# Changing a minibinder at the surface of a TRAM domain protein

The target is a TRAM domain-containing protein found in metagenomes, and the sequence may represent just one domain of it. The site of interest combines a loop running from Val79 to Phe87 with helices toward the C-terminus.

Target sequence: MGELQKLFLGEKLTVRVLPGRGGKPIGRLQDGRVILFDQDNPYWSILAPGQSVECHVKVMSENYIIVDPISEPEAAVIVHYPEEEDFPDIDMKPIIKDLEKMIKKVKGKNAEIVPRALLRIIQLEQLIIKILKRG

The starting design was a helical minibinder of 86 residues with no reliable placement on the target.

Starting sequence: PSPAERKKAEVLRLYDAGDYAGSLQTMVDLLRVELRVARRVRRLQRARAQGSPQIERELEAAQARARELHRIKDEALKGLMERAAQ

Computed backbone of the complex, before any changes:
């Protein structure tokens, strides 16, 4: 079993409508859980496969979630762009934060901090190269 | 000159003027731009399975942008390292 996607009640998410059992509109989370649409929602009857619809999380369960559409569904562009990938083994945020702290402490004349900052910049360069090579 | 070329020139200009904090911040900004494009390239590479001509065009453009940014960033970083080694 893969890691579950963290969600909160009332969280907004955009759901791609897919055909479910009997043609019933459903969605899917990245972790494989089924997204069910609240059948009492005013937009229920116009949900159709291929659409995108913005929703709030209404009910959460281990095996599924129920969402509440908050706007009229839109016809999806035929082209799908994956969500921005999280690179857990390539985390640049601590390095960038450390660099920005170093820079804030420099009053424009403290040259001795420059070599330390360059080392961190080289580390960032190496991580960017790893991102590009994973293609 | 492109925005990235202007940032490279600014990195070196600020360093030569003794504004090390400004120079380093501009270098970080240039790296953030490169990171953003690199992530876009990866997103588009994963989307290639869809077979869309639009995705192929966007990927080609993003890859060209990434190569250009890498060159510009590398020149700026080399310029900084040369100056810091004095």
């Amino acid at each position: 079993m893969g890691e579950l996607q963290k969600l909160f009640l009332g969280e907004k998410l955009t759901v791609r409508v897919l055909p479910g059992r009997g043609g019933k509109p459903i969605g899917r989370l990245q972790d494989g859980r089924v997204i069910l649409f609240d059948q009492d929602n005013p937009y229920w009857s116009i949900l159709a496969p291929g659409q995108s619809v913005e929703c709030h999380v209404k009910v959460m369960s281990e095996n599924y979630i129920i969402v509440d559409p908050i706007s009229e569904p839109e016809a999806a562009v035929i082209v799908h762009y994956p969500e921005e990938e999280d690179f857990p083994d390539i985390d640049m945020k601590p390095i960038i934060k450390d660099l920005e702290k170093m820079i804030k402490k420099v009053k424009g004349k403290n040259a001795e901090i420059v070599p330390r900052a360059l080392l961190r910049i080289i580390q960032l360069e190496q991580l960017i190269i790893k991102i590009l090579k994973r293609g | 000159p492109s925005p990235a070329e202007r940032k490279k020139a600014e990195v070196l200009r600020l360093y030569d003027a003794g504004d090390y904090a400004g120079s380093l911040q501009t270098m970080v900004d240039l790296l953030r731009v490169e990171l953003r494009v690199a992530r876009r390239v990866r997103r588009l590479q994963r989307a290639r399975a869809q077979g869309s001509p639009q995705i192929e065009r966007e990927l080609e453009a993003a890859q060209a942008r990434a190569r250009e940014l890498h060159r510009i960033k590398d020149e700026a970083l080399k310029g900084l390292m040369e100056r810091a080694a004095q």

All structures and binding effects described here were predicted by computation, and none was measured.

## The binder's second and third helices

The first step, R43Y in helix 2 with H70V in helix 3, left the score about level. The binder still had no dependable pose, so neither change could be read through contacts.

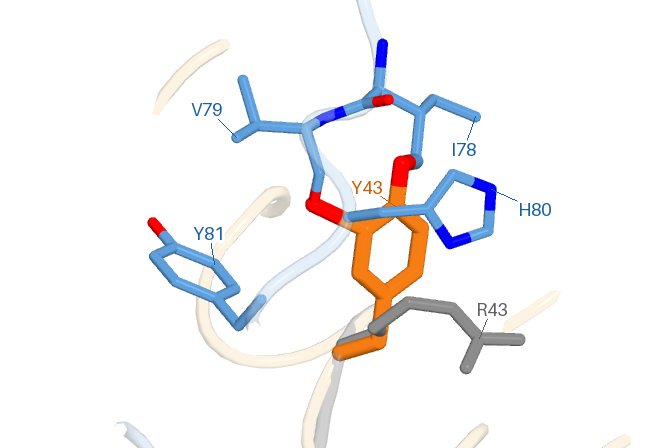
R43Y near target Val79, His80 and Tyr81, with the old side chain gray, the new one orange and target residues blue. In every panel, a dashed line is a polar contact in that particular model; only those that persist from model to model count as bonds in the text.

M81W, in helix 3, was likewise neither superior nor inferior. Tryptophan offered a broad hydrophobic surface, but the binder remained unplaced.

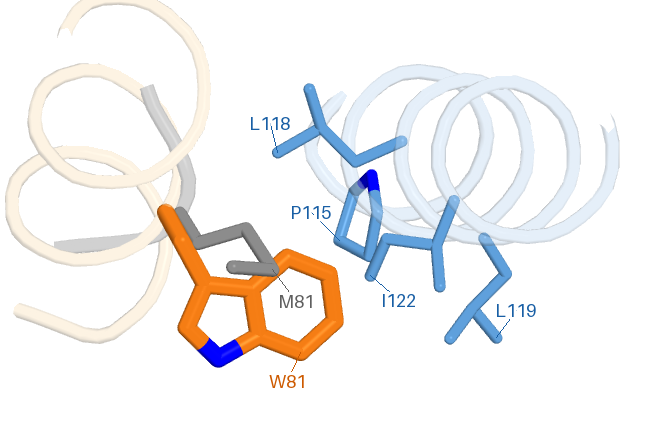
M81W near target Pro115, Leu118 and Ile122.

Pairing A21R with L31M in helix 2 made no real difference either, and again no trustworthy pose emerged.

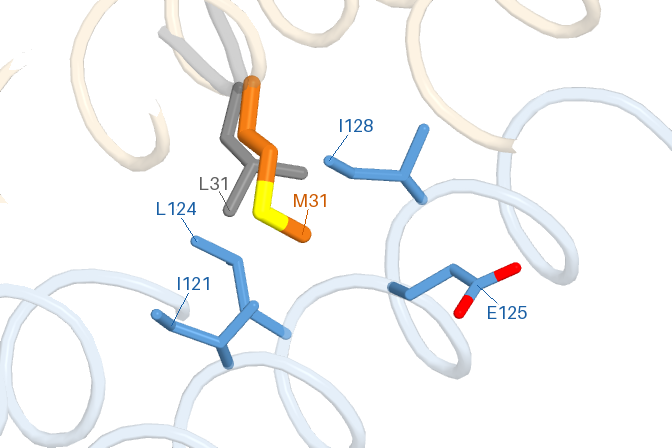
L31M near target Ile121, Leu124 and Ile128.

With V28L and R43V, both in helix 2, the design was far superior by the score and became the best design so far. It now had a defined pose, with Leu28 against target Leu99 and Val43 against target Pro82 and Glu84. Leucine's extra reach and the removal of a bulky arginine may both have helped, but their shares cannot be separated.

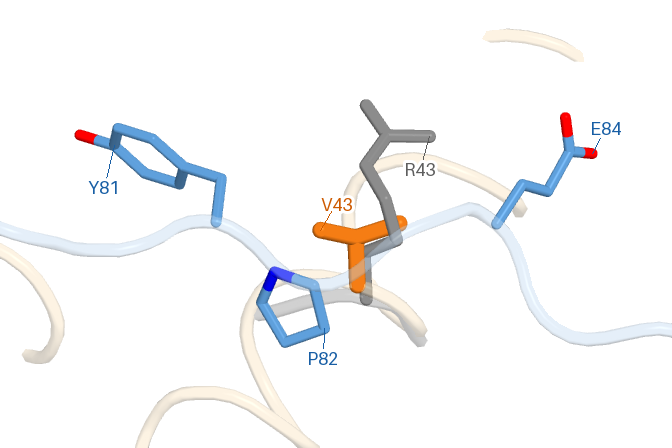
R43V beside target Tyr81, Pro82 and Glu84.

## The target's loop and the helical face

V43H was far inferior by the score. Histidine kept valine's contact with target Pro82 but lost Glu84. Nearby, binder Arg46 gave up its packing on target Pro82 and Glu85 and its hydrogen bond to the Glu83 backbone, reaching Phe87 instead. The ring was probably too bulky to let the loop lie close.

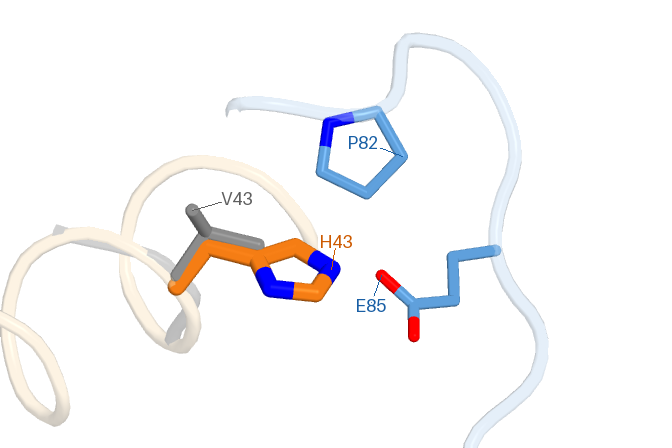
V43H beside target Pro82 and Glu85.

Q50R, further along helix 2, proved inferior. Glutamine had packed on target His80 and hydrogen-bonded to its backbone, whereas arginine lay near the like charge of target Arg16. The pose shifted, and binder Leu44 and Arg46 lost loop contacts. Repulsion and the missing hydrogen bond are both plausible causes.

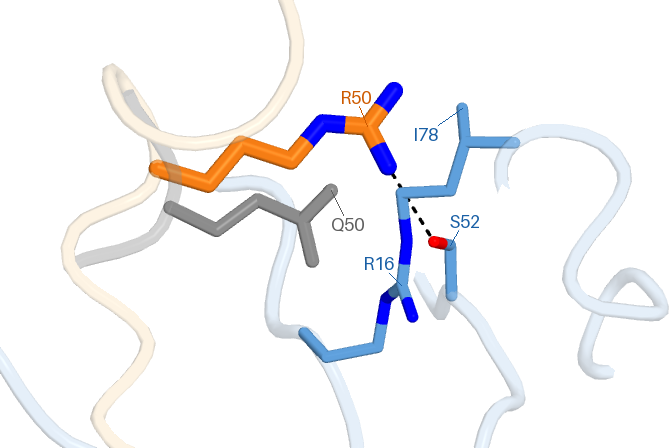
Q50R near target Arg16, Ser52 and Ile78.

Combining D19K, in the loop before helix 2, with A21L gave a far inferior score. Asp19 had made no steady target contact, while Ala21 had rested on target Val106 and Lys107. Afterward the binder could no longer be placed reliably. Crowding or added positive charge near that lysine might be responsible, but neither change was isolated.

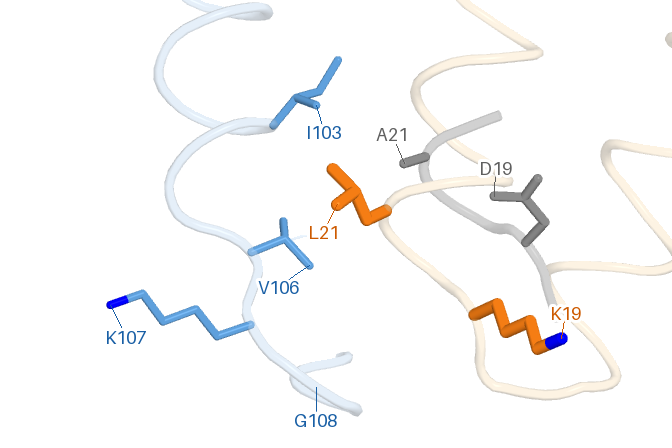
A21L and D19K near target Ile103, Val106 and Lys107.

The helix 3 pair I55P and A84V was also far inferior. Val84 settled against target Val114 and Leu118, which alanine had only grazed, but Pro55 lost isoleucine's hold on target Val79 and Tyr81. The pose moved, shedding contacts at both ends of helix 2. Proline's tendency to break helices makes it a suspect, though valine may have contributed.

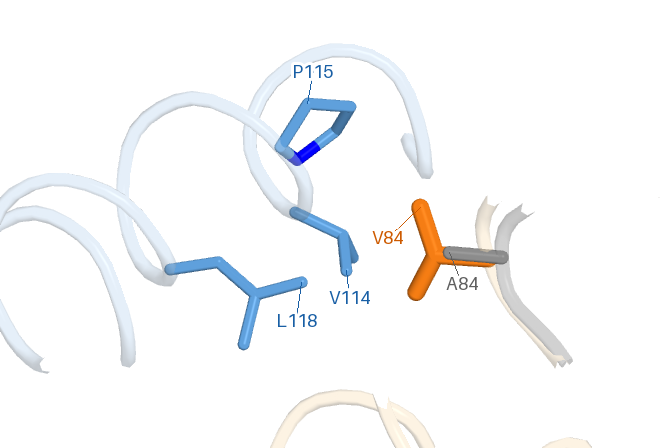
A84V beside target Val114, Pro115 and Leu118.

L44F left the score essentially unchanged. Phenylalanine packed on target Tyr81 just as leucine had, so either hydrophobic shape seemed to serve. Binder Arg39 gained a hydrogen bond to the backbone of target Glu85, while Arg46 lost its salt bridge to that residue.

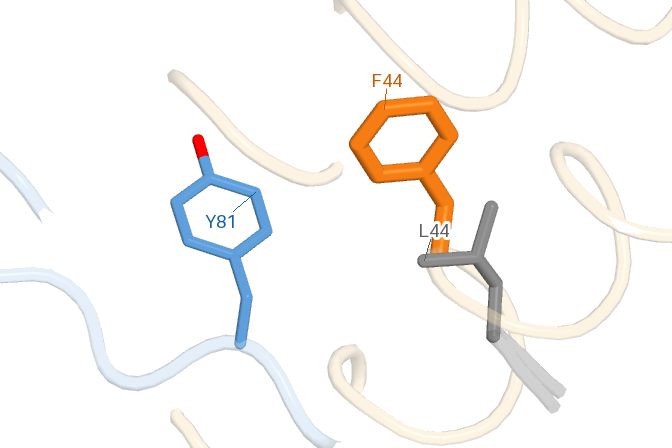
L44F beside target Tyr81.

L24P with R46K yielded a design far inferior by the score. Leu24 had packed on target Ile103 and Ala117, and Arg46 had held the loop from Pro82 to Glu85. No credible pose survived. Proline could have distorted helix 2, and lysine offers fewer hydrogen-bonding options than arginine, so either could have done harm.

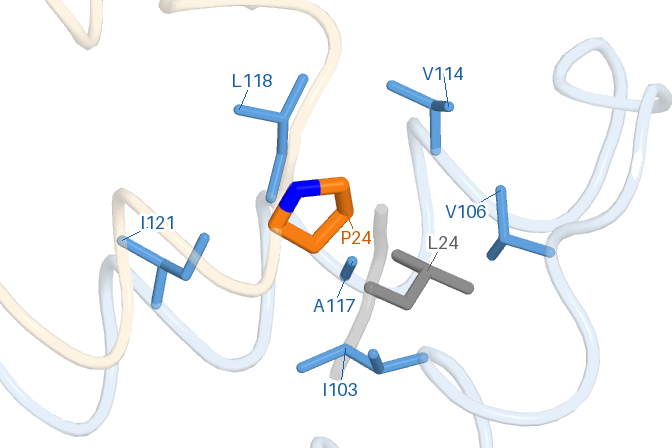
L24P near target Ile103, Ala117 and Ile121.

L31Y was inferior. Tyrosine retained leucine's contacts with target Ile121 and Leu124 and added Glu125 and Ile128, but binder Lys73 stopped packing on that glutamate. Binder Gln25 newly reached target Ile103. The larger, partly polar ring may have fitted poorly between the helices despite touching more of the target.

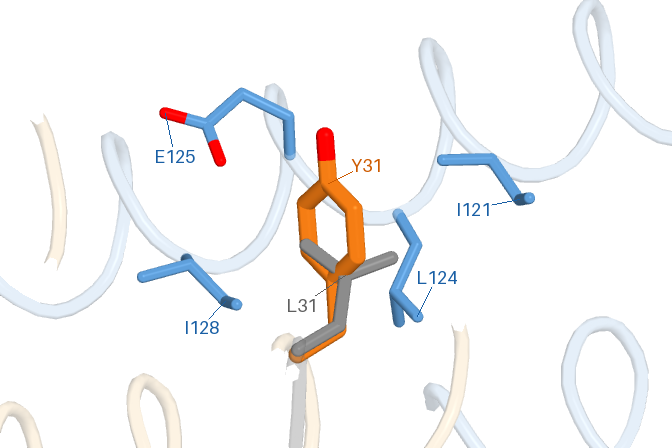
L31Y among target Ile121, Leu124, Glu125 and Ile128.

The score was about even after A21E. Glutamate kept alanine's contact with target Lys107 and traded Val106 for Ile103, while binder Arg46 lost its salt bridge to target Glu85. Position 21 evidently had room for a longer, acidic side chain.

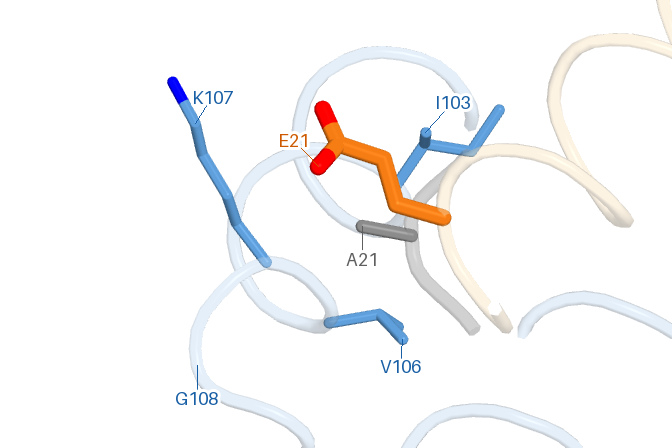
A21E beside target Ile103, Val106 and Lys107.

G18A with V43A also came out level. Binder position 18 only brushed target Gly108 before and after. Ala43 lay on target Tyr81 instead of Pro82 and Glu84, and binder Arg40 gained a hydrogen bond to that tyrosine as Arg46 lost some of its loop contacts. With a small residue at 43, the loop apparently had another workable arrangement.

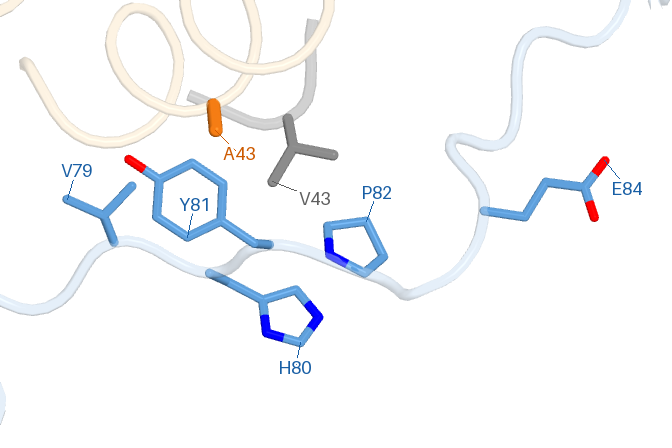
V43A near target Tyr81, Pro82 and Glu84.

E58T, in helix 3, was inferior by the score. Glutamate had both packed on and hydrogen-bonded to target Tyr81, but the shorter threonine found no steady partner. The pose shifted and binder Leu44 left the tyrosine too, suggesting that Glu58 helped position the loop.

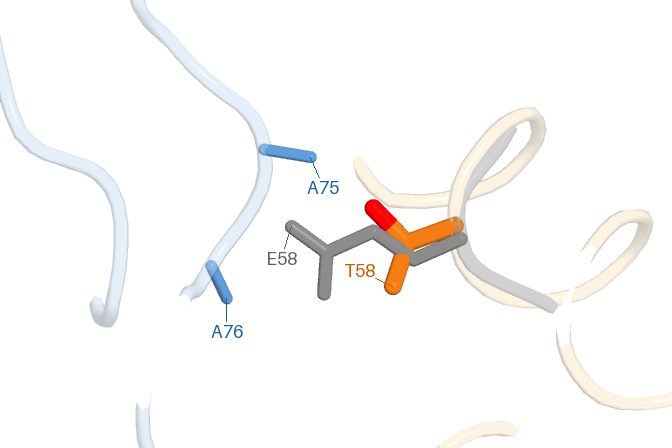
E58T near target Ala75 and Ala76.

## Around the target's C-terminus and the flanks of the site

R42H was superior by the score and joined the best design so far. Arginine had formed a salt bridge with target Glu85, packed on Phe87, Ile131 and Arg134, and hydrogen-bonded to the Arg134 backbone. Histidine kept only the packing on Phe87 and Arg134, but binder Gln45 now touched target Gly135 and hydrogen-bonded to its backbone. A compact, mostly neutral ring may sit more comfortably beside the target's arginine.

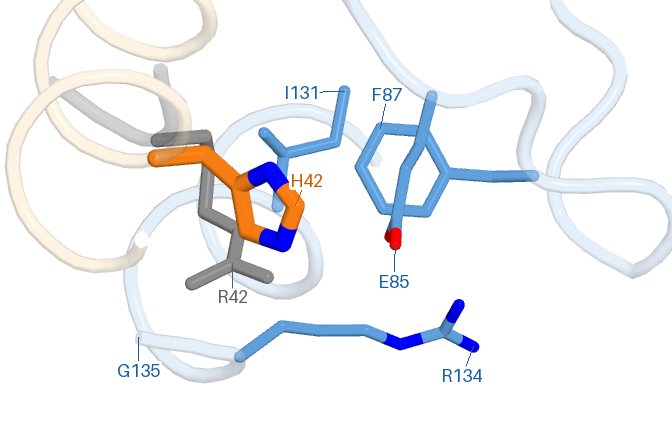
R42H among target Glu85, Phe87, Arg134 and Gly135.

Together, L35R and I55V scored about the same as that design. Arg35 preserved leucine's contacts with target Met92 and Ile128, presumably through its aliphatic stem. Val55 kept target Tyr81 but not Val79. Binder Gln50 lost target His80, while binder Leu28 and Arg39 gained packing on target Ile96 and Ile131, respectively, which may have compensated.

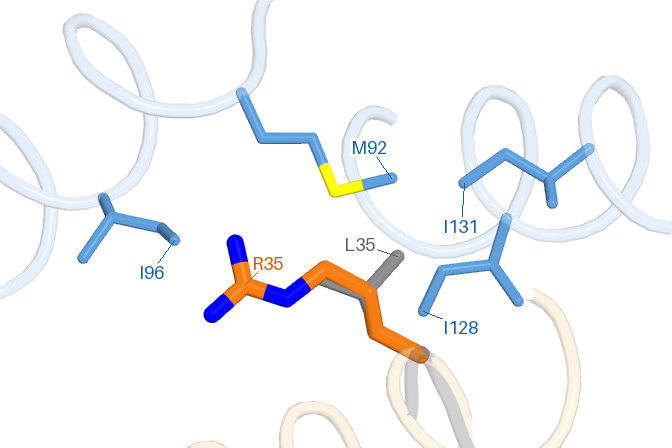
L35R among target Met92, Ile96 and Ile128.

Reversing a charge with E58R gave an inferior design. Arginine gave up glutamate's hydrogen bond and packing with target Tyr81 and only skimmed Val77. Binder Val43 and Leu44 lost their usual contacts with target Glu84 and Tyr81, respectively. As with threonine, losing the link to the tyrosine seemed to unsettle the loop.

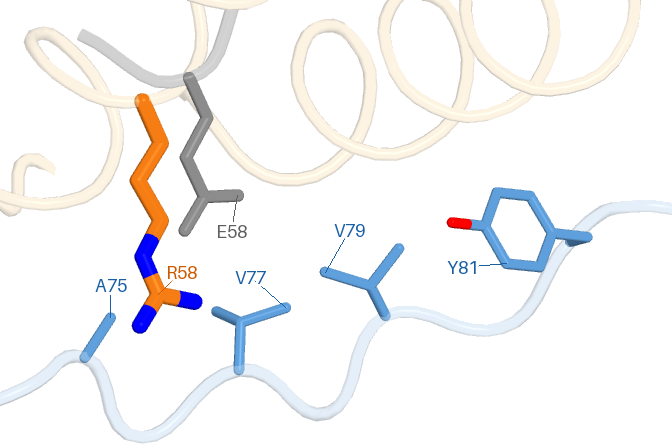
E58R near target Val77, Val79 and Tyr81.

D19L scored as inferior too. Neither side chain touched the target steadily, yet distant binder residues Val43 and Arg46 lost packing on the target's loop. The local contacts do not explain this. Aspartate may have helped stabilize the start of helix 2, as it often does before a helix.

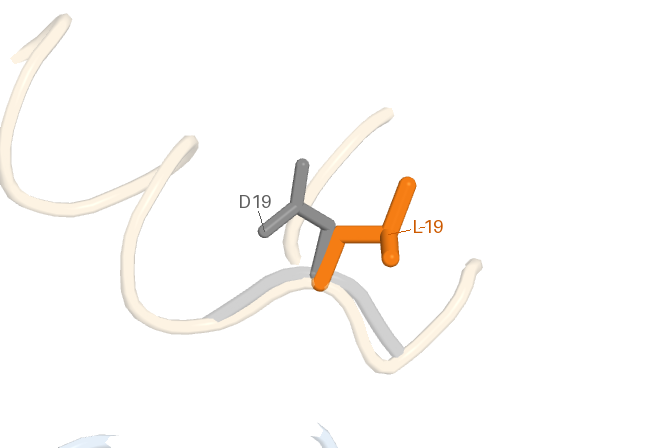
D19L, with no target residue close enough to be drawn.

Y20L, at the start of helix 2, was superior by the score and was kept. Tyrosine had packed on target Val106, Ala111 and Val114, and leucine held Val106 and Ala111 while releasing Val114. A smaller, wholly nonpolar side chain may suit this hydrophobic corner better, though the contacts alone do not show why.

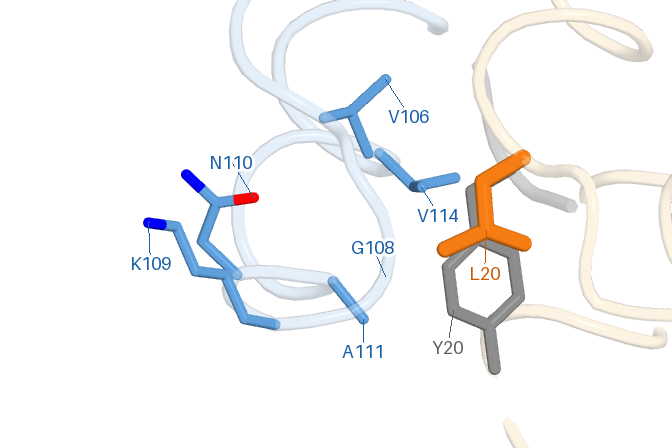
Y20L beside target Val106, Ala111 and Val114.

## What this target wants from a binder

The best design overall carried Y20L, V28L, R42H and R43V. It was far superior to the start by the score, with a confidently predicted interface.

Final sequence: PSPAERKKAEVLRLYDAGDLAGSLQTMLDLLRVELRVARRVHVLQRARAQGSPQIERELEAAQARARELHRIKDEALKGLMERAAQ

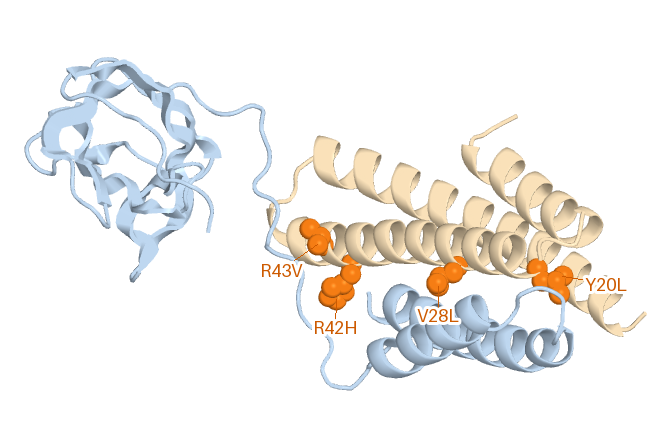
The final complex, with the target pale blue, the binder pale orange and side chains that differ from the start as orange spheres.

The predictions favor an aliphatic stripe along binder helix 2. Leucines at 20, 24, 28, 31 and 35 covered the target's helical face, including Val106, Ile103, Leu99, Ile121 and Met92. Leucine outscored tyrosine at both 20 and 31, while 35 accepted arginine alongside another change. Binder His70 and Lys73 supplied polar partners for target Glu125.

At the target's loop, the predictions favor a small side chain at binder position 43, a hydrophobic one at 44, and Glu58 to hydrogen-bond with target Tyr81. Binder Arg46 and Gln50 engaged the loop's backbone, although level-scoring variants sometimes lost those bonds. Near target Phe87 and Arg134, histidine was preferred to arginine at binder position 42.

They argue against a bulky ring at binder position 43, arginine at 50 or 58, and replacing Asp19. Helical prolines appeared only in far inferior designs, though always with a second change. More contact did not reliably improve predicted binding, since Tyr31 touched more of the target and was inferior, while His42 and Leu20 touched less and were superior.